# Mutating a nanobody against the Sin1 PH domain

The target is the SIN1-type PH domain of target of rapamycin complex 2 subunit Sin1, from *Schizosaccharomyces pombe*.

Target sequence: TYQEFLVWKRQPVSFMGRHERLLAIDGEYVHIMPSESKNIFETPKTSSIHAGSIILCKQSKKSPCNFKMIVSKNRETKRYDFEVLSALEAAIIVSRIRALMN

Starting nanobody, numbered sequentially along the chain: EVQLVESGGGLVQPGGSLRLSCAASGFTFGINSAIGWVRRAPGKGEELVAYIVDATGDTWYADSVKGRFTISADISKNTAYLQMNSLRVEDTAVYYCARLVYRPGSRRPSRYWGQGTLVTVSS

Modelled complex:
Amino acid sequence: TYQEFLVWKRQPVSFMGRHERLLAIDGEYVHIMPSESKNIFETPKTSSIHAGSIILCKQSKKSPCNFKMIVSKNRETKRYDFEVLSALEAAIIVSRIRALMN
Amino acid sequence: EVQLVESGGGLVQPGGSLRLSCAASGFTFGINSAIGWVRRAPGKGEELVAYIVDATGDTWYADSVKGRFTISADISKNTAYLQMNSLRVEDTAVYYCARLVYRPGSRRPSRYWGQGTLVTVSS
């Protein structure tokens, strides 16, 4: 069941802020897409992550509006840190992603 | 259209138990929804107490209530419950049921709140 979620992707260095994204979940992939197109001269950048490459998706206990996703690709790992507006939103997203991983 | 009705609050002595209920109408449980309990004590901000994700049954508890409170849901009755055991004076608050639902075609959730039910823990 396809669903899009509005999220903010956190940067590795906190003073760089966060970037608004759409996180879309279909039956096989998690897509991280720009939330809107602001410049017709830029190609929108979408990351499409197959559920089989996701090795961890977890909501933060200390900051329940935050969750992380760790992806393994070509013997390398990449960590995504996301923030949403409420702990319940984070819970729904993490639950959906973890259901895909099984 | 969606309504949430809390019940089960009241006055109880420390160490006692209460069970809160949150009956939902105008919407059924779904894969993109969660229900939780938020409390507000006098002079304090809101605290998320517990939640359950409809489709998976995954639960979460605030550290302040872990081991004492249990959230559950009865899908057939469209009702969530918060079992509160070993109550303490600091649990005194108005408890609100909150529901979050992603409707088809929307990337933003709908949020619903009940009117609240008062829990007073006092000797």
């Amino acid at each position: 069941t396809y669903q899009e979620f509005l999220v903010w992707k956190r940067q590795p260095v906190s003073f760089m802020g966060r970037h608004e994204r759409l996180l879309a979940i279909d039956g096989e992939y998690v897509h991280i897409m720009p939330s809107e197109s602001k410049n017709i001269f830029e190609t929108p950048k979408t990351s499409s992550i197959h559920a089989g490459s996701i090795i961890l998706c977890k909501q933060s206990k200390k900051s329940p509006c935050n969750f992380k996703m760790i992806v393994s690709k070509n013997r390398e790992t990449k960590r995504y840190d996301f923030e949403v507006l409420s702990a319940l939103e984070a819970a729904i997203i993490v639950s959906r992603i973890r259901a895909l991983m099984n | 259209e969606v309504q949430l009705v809390e019940s089960g609050g009241g006055l109880v002595q420390p160490g006692g138990s209460l069970r809160l209920s949150c009956a939902a109408s105008g919407f059924t449980f779904g894969i993109n929804s969660a229900i939780g309990w938020v409390r507000r004590a006098p002079g304090k901000g809101e605290e998320l107490v517990a939640y359950i994700v409809d489709a998976t049954g995954d639960t979460w508890y605030a550290d302040s209530v872990k081991g004492r409170f249990t959230i559950s849901a009865d899908i057939s009755k469209n009702t969530a419950y918060l079992q509160m055991n070993s109550l303490r004076v600091e649990d005194t608050a108005v408890y609100y049921c909150a529901r979050l639902v992603y409707r088809p075609g929307s990337r933003r959730p709908s949020r619903y709140w009940g009117q609240g039910t008062l829990v007073t823990v006092s000797s």

Every statement about binding here comes from computed assessment of predicted structures, not from measurement.

## Step 1: L100Q

With L100Q in place, predicted binding falls. Leu100, in the binder's CDR3 loop, rests against Leu88, Glu89 and Ile92 on a target helix. The glutamine variant cannot be placed reliably on the target, so its contacts are unknown, but a polar amide probably suits this largely hydrophobic patch poorly. Leucine stays.

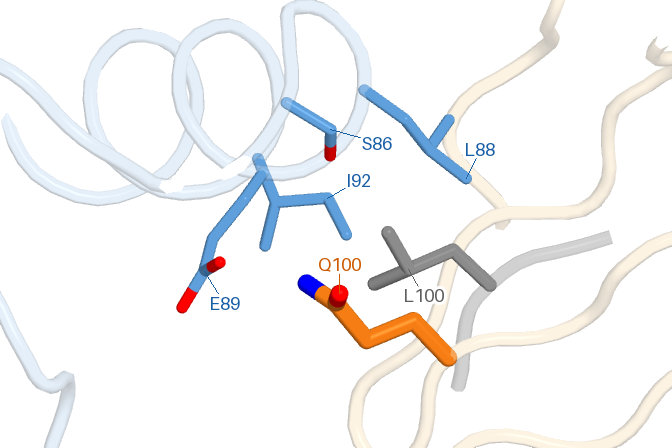
L100Q is shown with the old side chain in gray, the new one in orange, and target Ser86, Leu88, Glu89 and Ile92 in blue. The close-ups each come from a single predicted structure, whose polar contacts are dashed; only those that persist from model to model count as bonds in the text.

## Step 2: R111E

With R111E, modelled binding improves. Arg111 in CDR3 forms a salt bridge with target Glu89, whereas Glu111 has no stable partner. Elsewhere, binder Arg108 gains packing against target Leu6, and binder Tyr102 loses it against target Gln3.

An exposed salt bridge often yields little once the cost of shedding water is paid, and removing this one may let the loop settle differently. R111E enters the parent sequence, the best design so far and the basis for the next mutation.

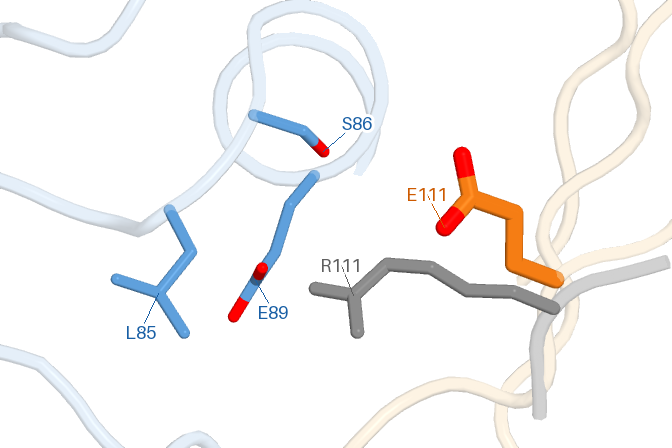
R111E is shown with target Leu85, Ser86 and Glu89.

## Step 3: L100Y and R103Y

If the binder takes on L100Y and R103Y, its engagement with the target is expected to be enhanced. Both lie in CDR3. Tyr100 keeps leucine's contacts with target Leu88 and Glu89, and its larger ring also reaches Ser86. Arg103 has no lasting contact, and Tyr103 only grazes target Gln3. Binder Asn32 lets go of Gln3, and binder Val53 of target Ser95.

This step cannot divide the credit between the mutations. Both are carried forward.

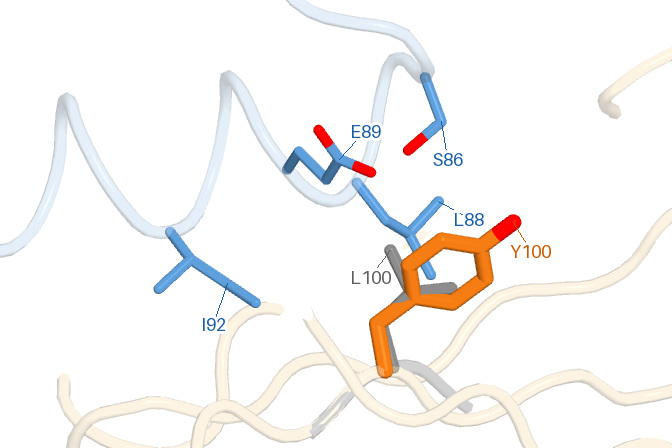
L100Y is shown with target Ser86, Leu88, Glu89 and Ile92.

## Step 4: N32D

Relative to the parent sequence, N32D is predicted to disfavor complex formation. Asn32 in the binder's CDR1 hydrogen-bonds to target Arg96, while Asp32 packs against it and forms a salt bridge. However, binder Ala34 and Tyr51 lose their packing with target Leu88, as does binder Val53 with target Ala91. These hydrophobic losses may outweigh both the charge pair and new contacts with target Gln59 and Ser95. Asn32 stays.

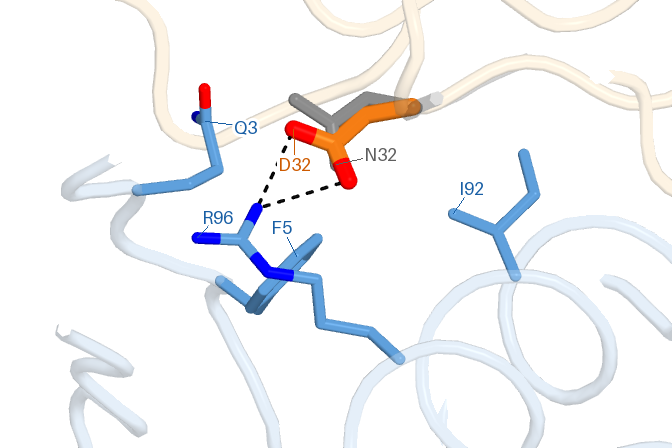
N32D is shown with target Gln3, Phe5, Ile92 and Arg96.

## Step 5: Y100A

In the Y100A variant, the computed association with the target is about as strong as in the parent sequence. Alanine gives up the ring's contacts with target Ser86 and Glu89 but still touches Leu88, and binder Asn32 recovers target Gln3. Taken with the glutamine result, this suggests that nonpolar contact with Leu88 matters more than size here. The parent sequence keeps Tyr100.

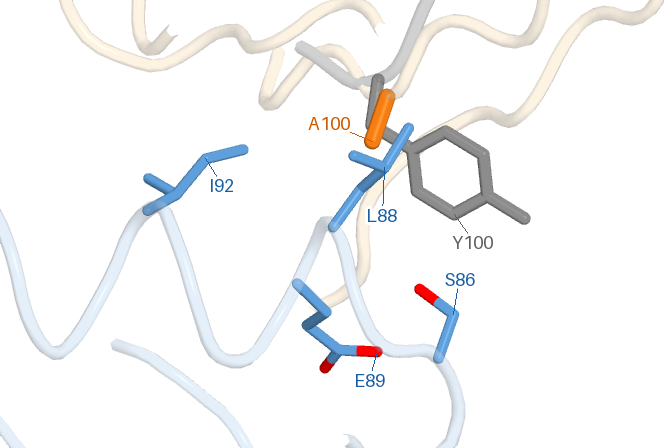
Y100A is shown with target Ser86, Leu88, Glu89 and Ile92.

## Step 6: S106K

With S106K in place, predicted binding stays level. Ser106 in CDR3 hydrogen-bonds to target Gln3 through its backbone, and lysine does the same, which probably explains the tolerance. The neighboring binder Arg107 trades packing with target Glu4 and Leu6 for a hydrogen bond to the backbone of target Ser35. The mutation is not adopted.

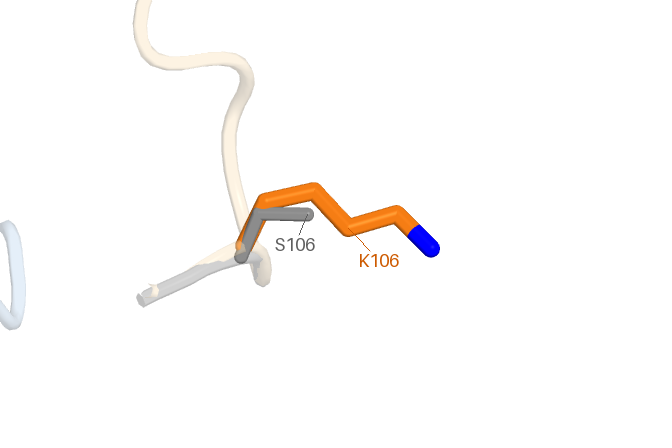
S106K is shown with no target residue near enough to draw.

## Step 7: D58E

With D58E, modelled binding holds steady. Asp58 in the binder's CDR2 makes no persistent contact, whereas glutamate, one methylene longer, reaches target Arg98 to form a salt bridge. Meanwhile the bridge between binder Arg107 and target Glu4 disappears, so gain and loss may cancel. Asp58 stays.

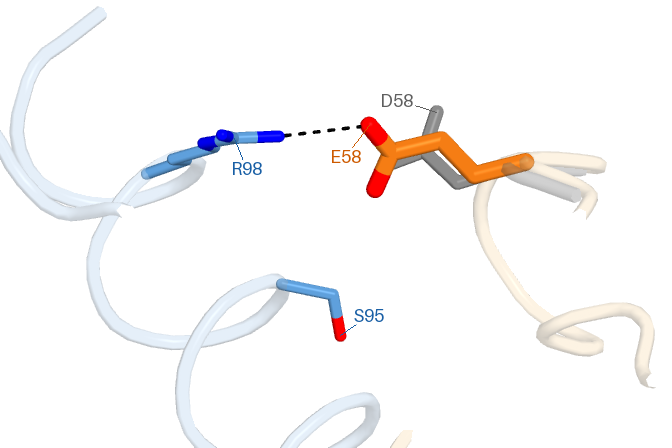
D58E is shown with target Ser95 and Arg98.

## Step 8: S33L and Y103T

If the binder takes on S33L and Y103T, its engagement is expected to be severely impaired. In the parent sequence, Ser33 in CDR1 just brushes target Ile92, and Tyr103 does likewise with target Gln3. The variant yields no dependable model of the complex. Leucine may crowd CDR1, or threonine may reshape CDR3, but neither effect is isolated. Both mutations are dropped.

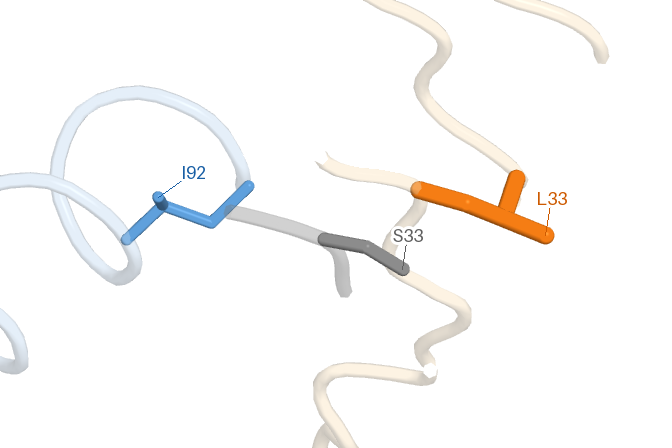
S33L is shown with target Ile92.

## Step 9: Y103H

Relative to the parent sequence, Y103H is predicted to disfavor complex formation. Histidine loses tyrosine's faint contact with target Gln3. Binder Ala34, Tyr100 and Arg107 also lose packing with target Leu88, Glu89 and Glu4, respectively, although binder Asn32 and Val53 regain contacts. Since Tyr103 hardly meets the target, its contribution may be indirect, through the shape of CDR3. It is retained.

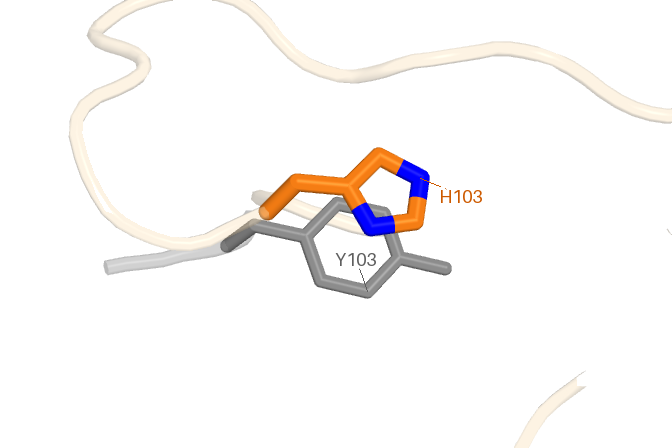
Y103H is shown with no target residue within drawing range.

## Step 10: G30S

In the G30S variant, the computed association is stronger than in the parent sequence. Neither glycine nor serine at this CDR1 position holds a contact with the target. The adjacent Ile31, however, now packs against target Arg96, and binder Arg108 loses a salt bridge to target Glu89. Serine allows fewer backbone conformations than glycine and may steady the loop in a useful shape. G30S joins the parent sequence.

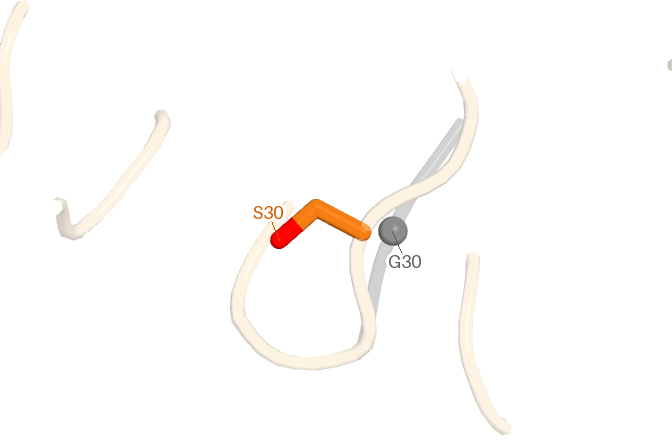
G30S is shown with no target residue close enough to include.

## Step 11: N32D and Y100A

With N32D and Y100A in place, predicted binding stays level. Binder Asn32 touches target Gln3 and hydrogen-bonds to Arg96, while Asp32 touches Ile92 and forms a salt bridge with Arg96. Binder Ala100 keeps only target Leu88, and binder Thr56 and Asp58 gain hydrogen bonds to target Ser95.

The earlier penalty for N32D does not appear, perhaps because of Ala100 or the newly present Ser30. Neither mutation is kept.

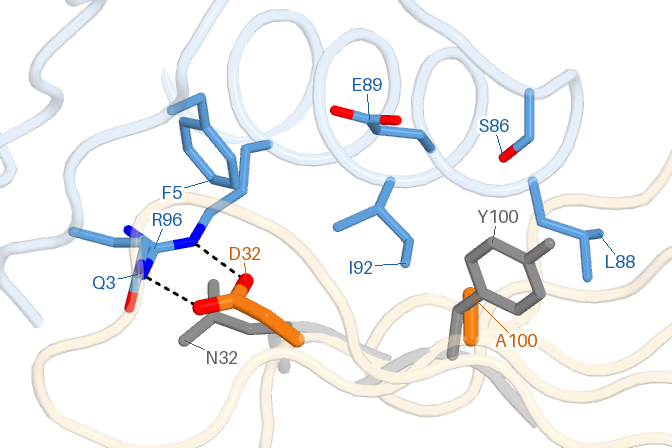
N32D and Y100A are shown with target residues including Gln3, Leu88, Ile92 and Arg96.

## Step 12: A34Y

With A34Y, modelled binding weakens sharply. The methyl group of Ala34, in the binder's CDR1, fits against target Leu88 and Ile92. With tyrosine, the binder's placement becomes uncertain. A likely reason is that the helix lies too close here to admit an aromatic ring. Ala34 stays.

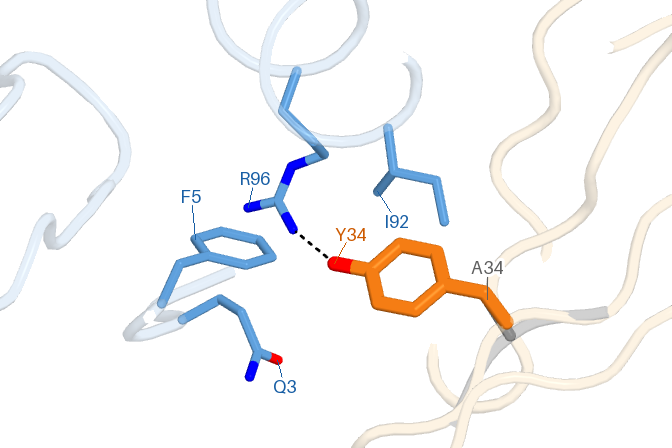
A34Y is shown with the old binder superimposed on the new pose, alongside target Gln3, Phe5, Ile92 and Arg96.

## Step 13: I31Y and N32D

If the binder takes on I31Y and N32D, its engagement is expected to be preserved. Tyr31 lies against target Arg96 as isoleucine does, suggesting that either large side chain can cover the arginine. Asp32 again pairs with Arg96 and touches target Ile92. Farther away, binder Asp63 gains a salt bridge to target Lys61, while binder Tyr102 loses packing with target Glu89. The parent sequence is unchanged.

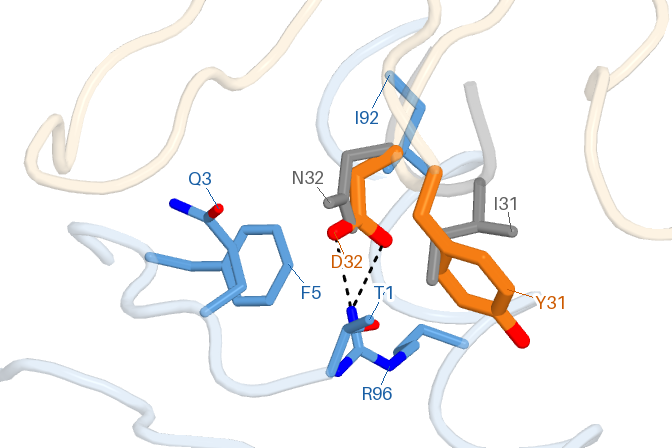
I31Y and N32D are shown with target Thr1, Gln3, Phe5, Ile92 and Arg96.

## Step 14: I31S

Relative to the parent sequence, I31S is predicted to disfavor complex formation. Binder Ile31 packs against target Arg96, but serine only skims that residue and Thr1. Binder Tyr102 also loses its hydrogen bond to target Glu89. Arginine has a hydrocarbon stem beneath its charged tip, and serine is probably too small and polar to cover it. Ile31 stays.

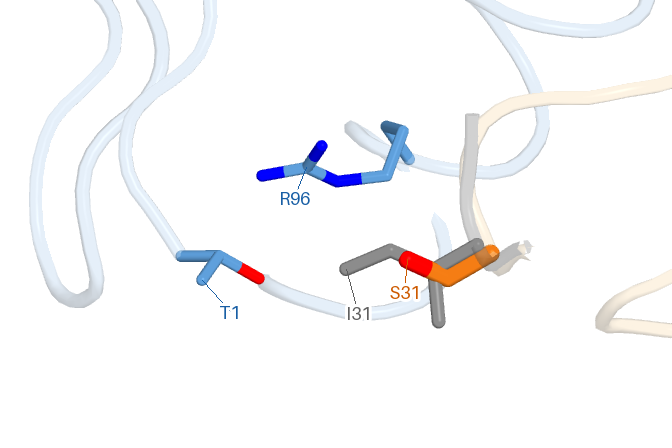
I31S is shown with target Thr1 and Arg96.

## Step 15: I31G and Y100A

In the variant with I31G and Y100A, the computed association is weaker than in the parent sequence. Binder Gly31 has no side chain to offer target Arg96, and Ala100 again retains only target Leu88. Because Y100A is tolerated in earlier steps and I31S is not, I31G is the likelier cause, though it is not tested alone. Both are discarded.

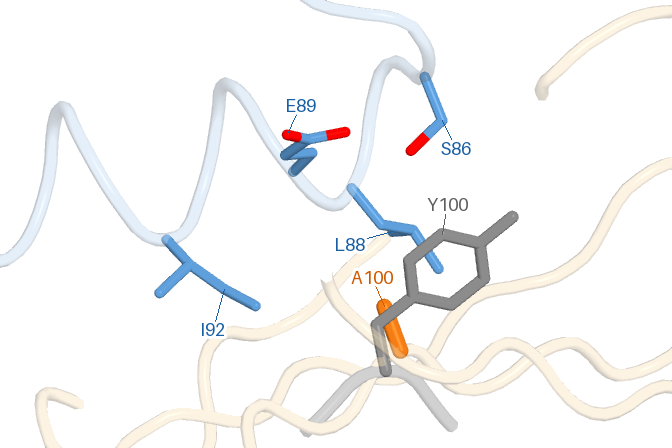
Y100A is shown beside target Ser86, Leu88, Glu89 and Ile92.

## Step 16: S33A and Y100H

With S33A and Y100H in place, predicted binding falls. Binder Ala33, like serine, makes only glancing contact with target Ile92. His100 keeps target Leu88 and hydrogen-bonds to Ser86, but lacks tyrosine's packing with Ser86 and Glu89. A penalty for a more polar group beside Leu88 would agree with L100Q, although losing the Ser33 hydroxyl could also matter. Neither mutation is retained.

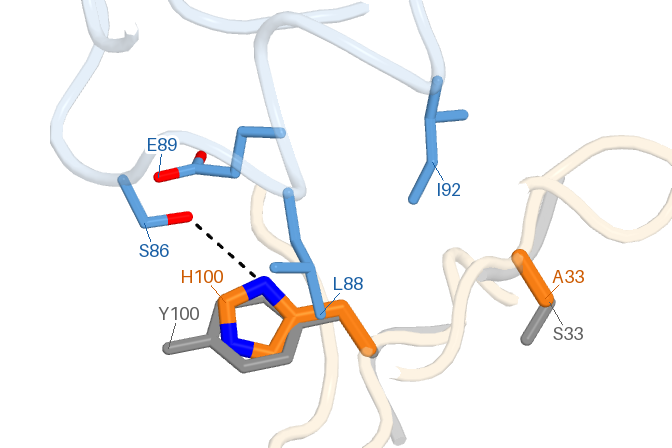
Y100H and S33A are shown with target Ser86, Leu88, Glu89 and Ile92.

## Step 17: N32K

With N32K, modelled binding weakens greatly. Binder Asn32 sits against target Gln3 and hydrogen-bonds to Arg96, and no trustworthy arrangement emerges with lysine. A long, positive side chain would plausibly be repelled by Arg96, which fits the milder results with the short, negative aspartate. Asn32 stays.

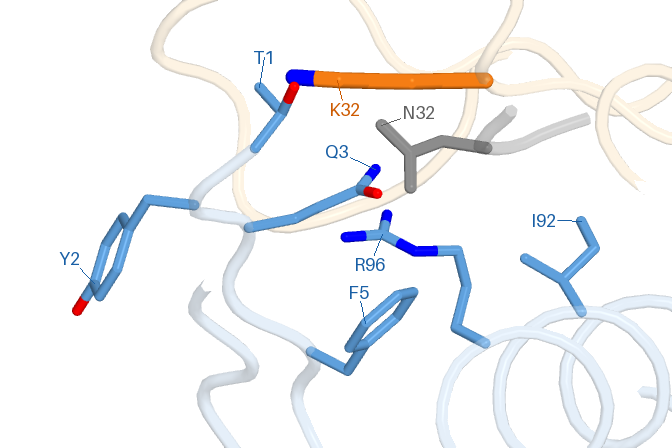
N32K is shown with target residues including Gln3, Phe5, Ile92 and Arg96.

## Step 18: P109G

If the binder takes on P109G, its engagement is expected to be strongly impaired. Pro109 in CDR3 rests on target Glu89, a contact that glycine cannot maintain. Despite some new contacts elsewhere, binder Ile31, Leu48 and Val53 lose packing with target Arg96, Leu88 and Ala91, respectively. Such widespread changes suggest that the rigid proline helps position the binder as well as supplying surface. Pro109 stays.

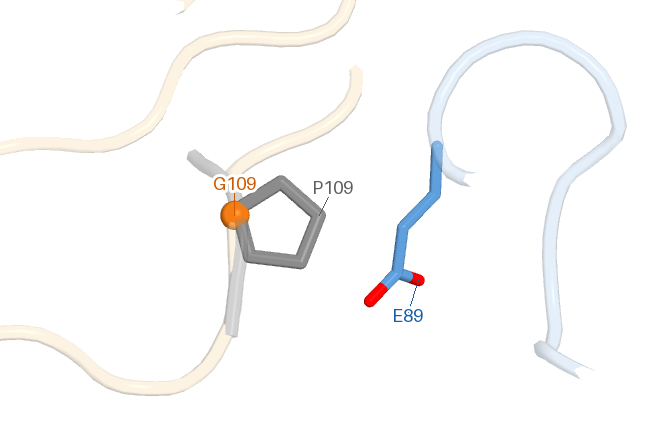
P109G is shown with target Glu89.

## Step 19: Y102F

Relative to the parent sequence, Y102F is predicted to strongly disfavor complex formation. Tyr102 in CDR3 packs among target Gln3, Phe5, Glu89 and Ile92 and hydrogen-bonds to Glu89. Phenylalanine keeps most of this packing but loses Gln3 and the hydrogen bond, and binder Tyr100 and Arg107 lose packing too. The two residues differ only by a hydroxyl, which probably anchors the loop to Glu89. Tyr102 stays.

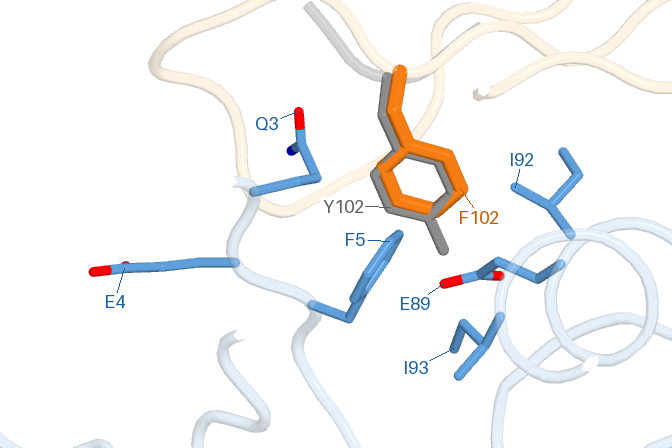
Y102F is shown with target residues including Gln3, Phe5, Glu89 and Ile92.

## The final design: G30S, L100Y, R103Y and R111E

The best design carries these four mutations. Its predicted binding is far better than that of the starting nanobody, and its interface is modelled with confidence.

Final sequence: EVQLVESGGGLVQPGGSLRLSCAASGFTFSINSAIGWVRRAPGKGEELVAYIVDATGDTWYADSVKGRFTISADISKNTAYLQMNSLRVEDTAVYYCARYVYYPGSRRPSEYWGQGTLVTVSS

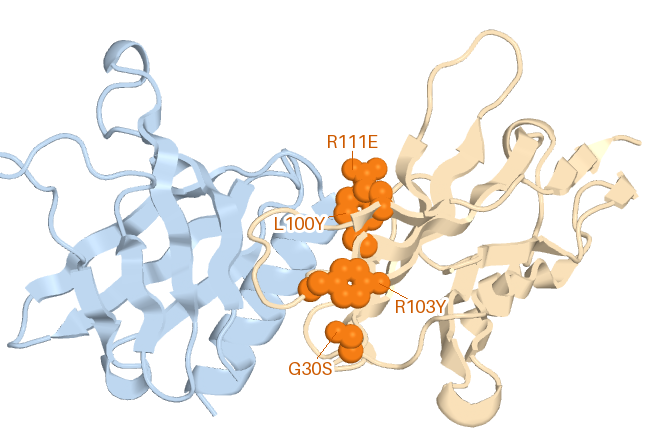
The final complex is shown with the target in pale blue, the binder in pale orange, and the side chains changed by G30S, L100Y, R103Y and R111E as orange spheres.

## What this target wants from a binder

The predictions favor a binder that covers the target helix from Leu88 to Arg96 and the nearby strand from Gln3 to Leu6. Binder Tyr102 spans both and appears to need its hydroxyl. Binder Ala34, Leu48, Tyr51, Val53 and Pro109 line the helix, with a small side chain favored at 34 and proline at 109. Binder Arg107 holds the strand through a salt bridge to Glu4 and a backbone hydrogen bond to Leu6, though no mutation tests it.

Near target Arg96, the models prefer a large packing residue at binder position 31, asparagine at 32 (aspartate is tolerated in some combinations), and serine over glycine at 30. Position 100 accepts tyrosine or alanine against target Leu88, and tyrosine is the best-supported choice at 103. At 111, glutamate is favored over arginine despite the lost salt bridge.

The predictions argue against bulk at 34, positive charge at 32, small residues at 31, glutamine at 100, phenylalanine at 102 and glycine at 109. New salt bridges from positions 32 and 58 bring no predicted gain, so an added charge pair is best judged together with the contacts lost elsewhere.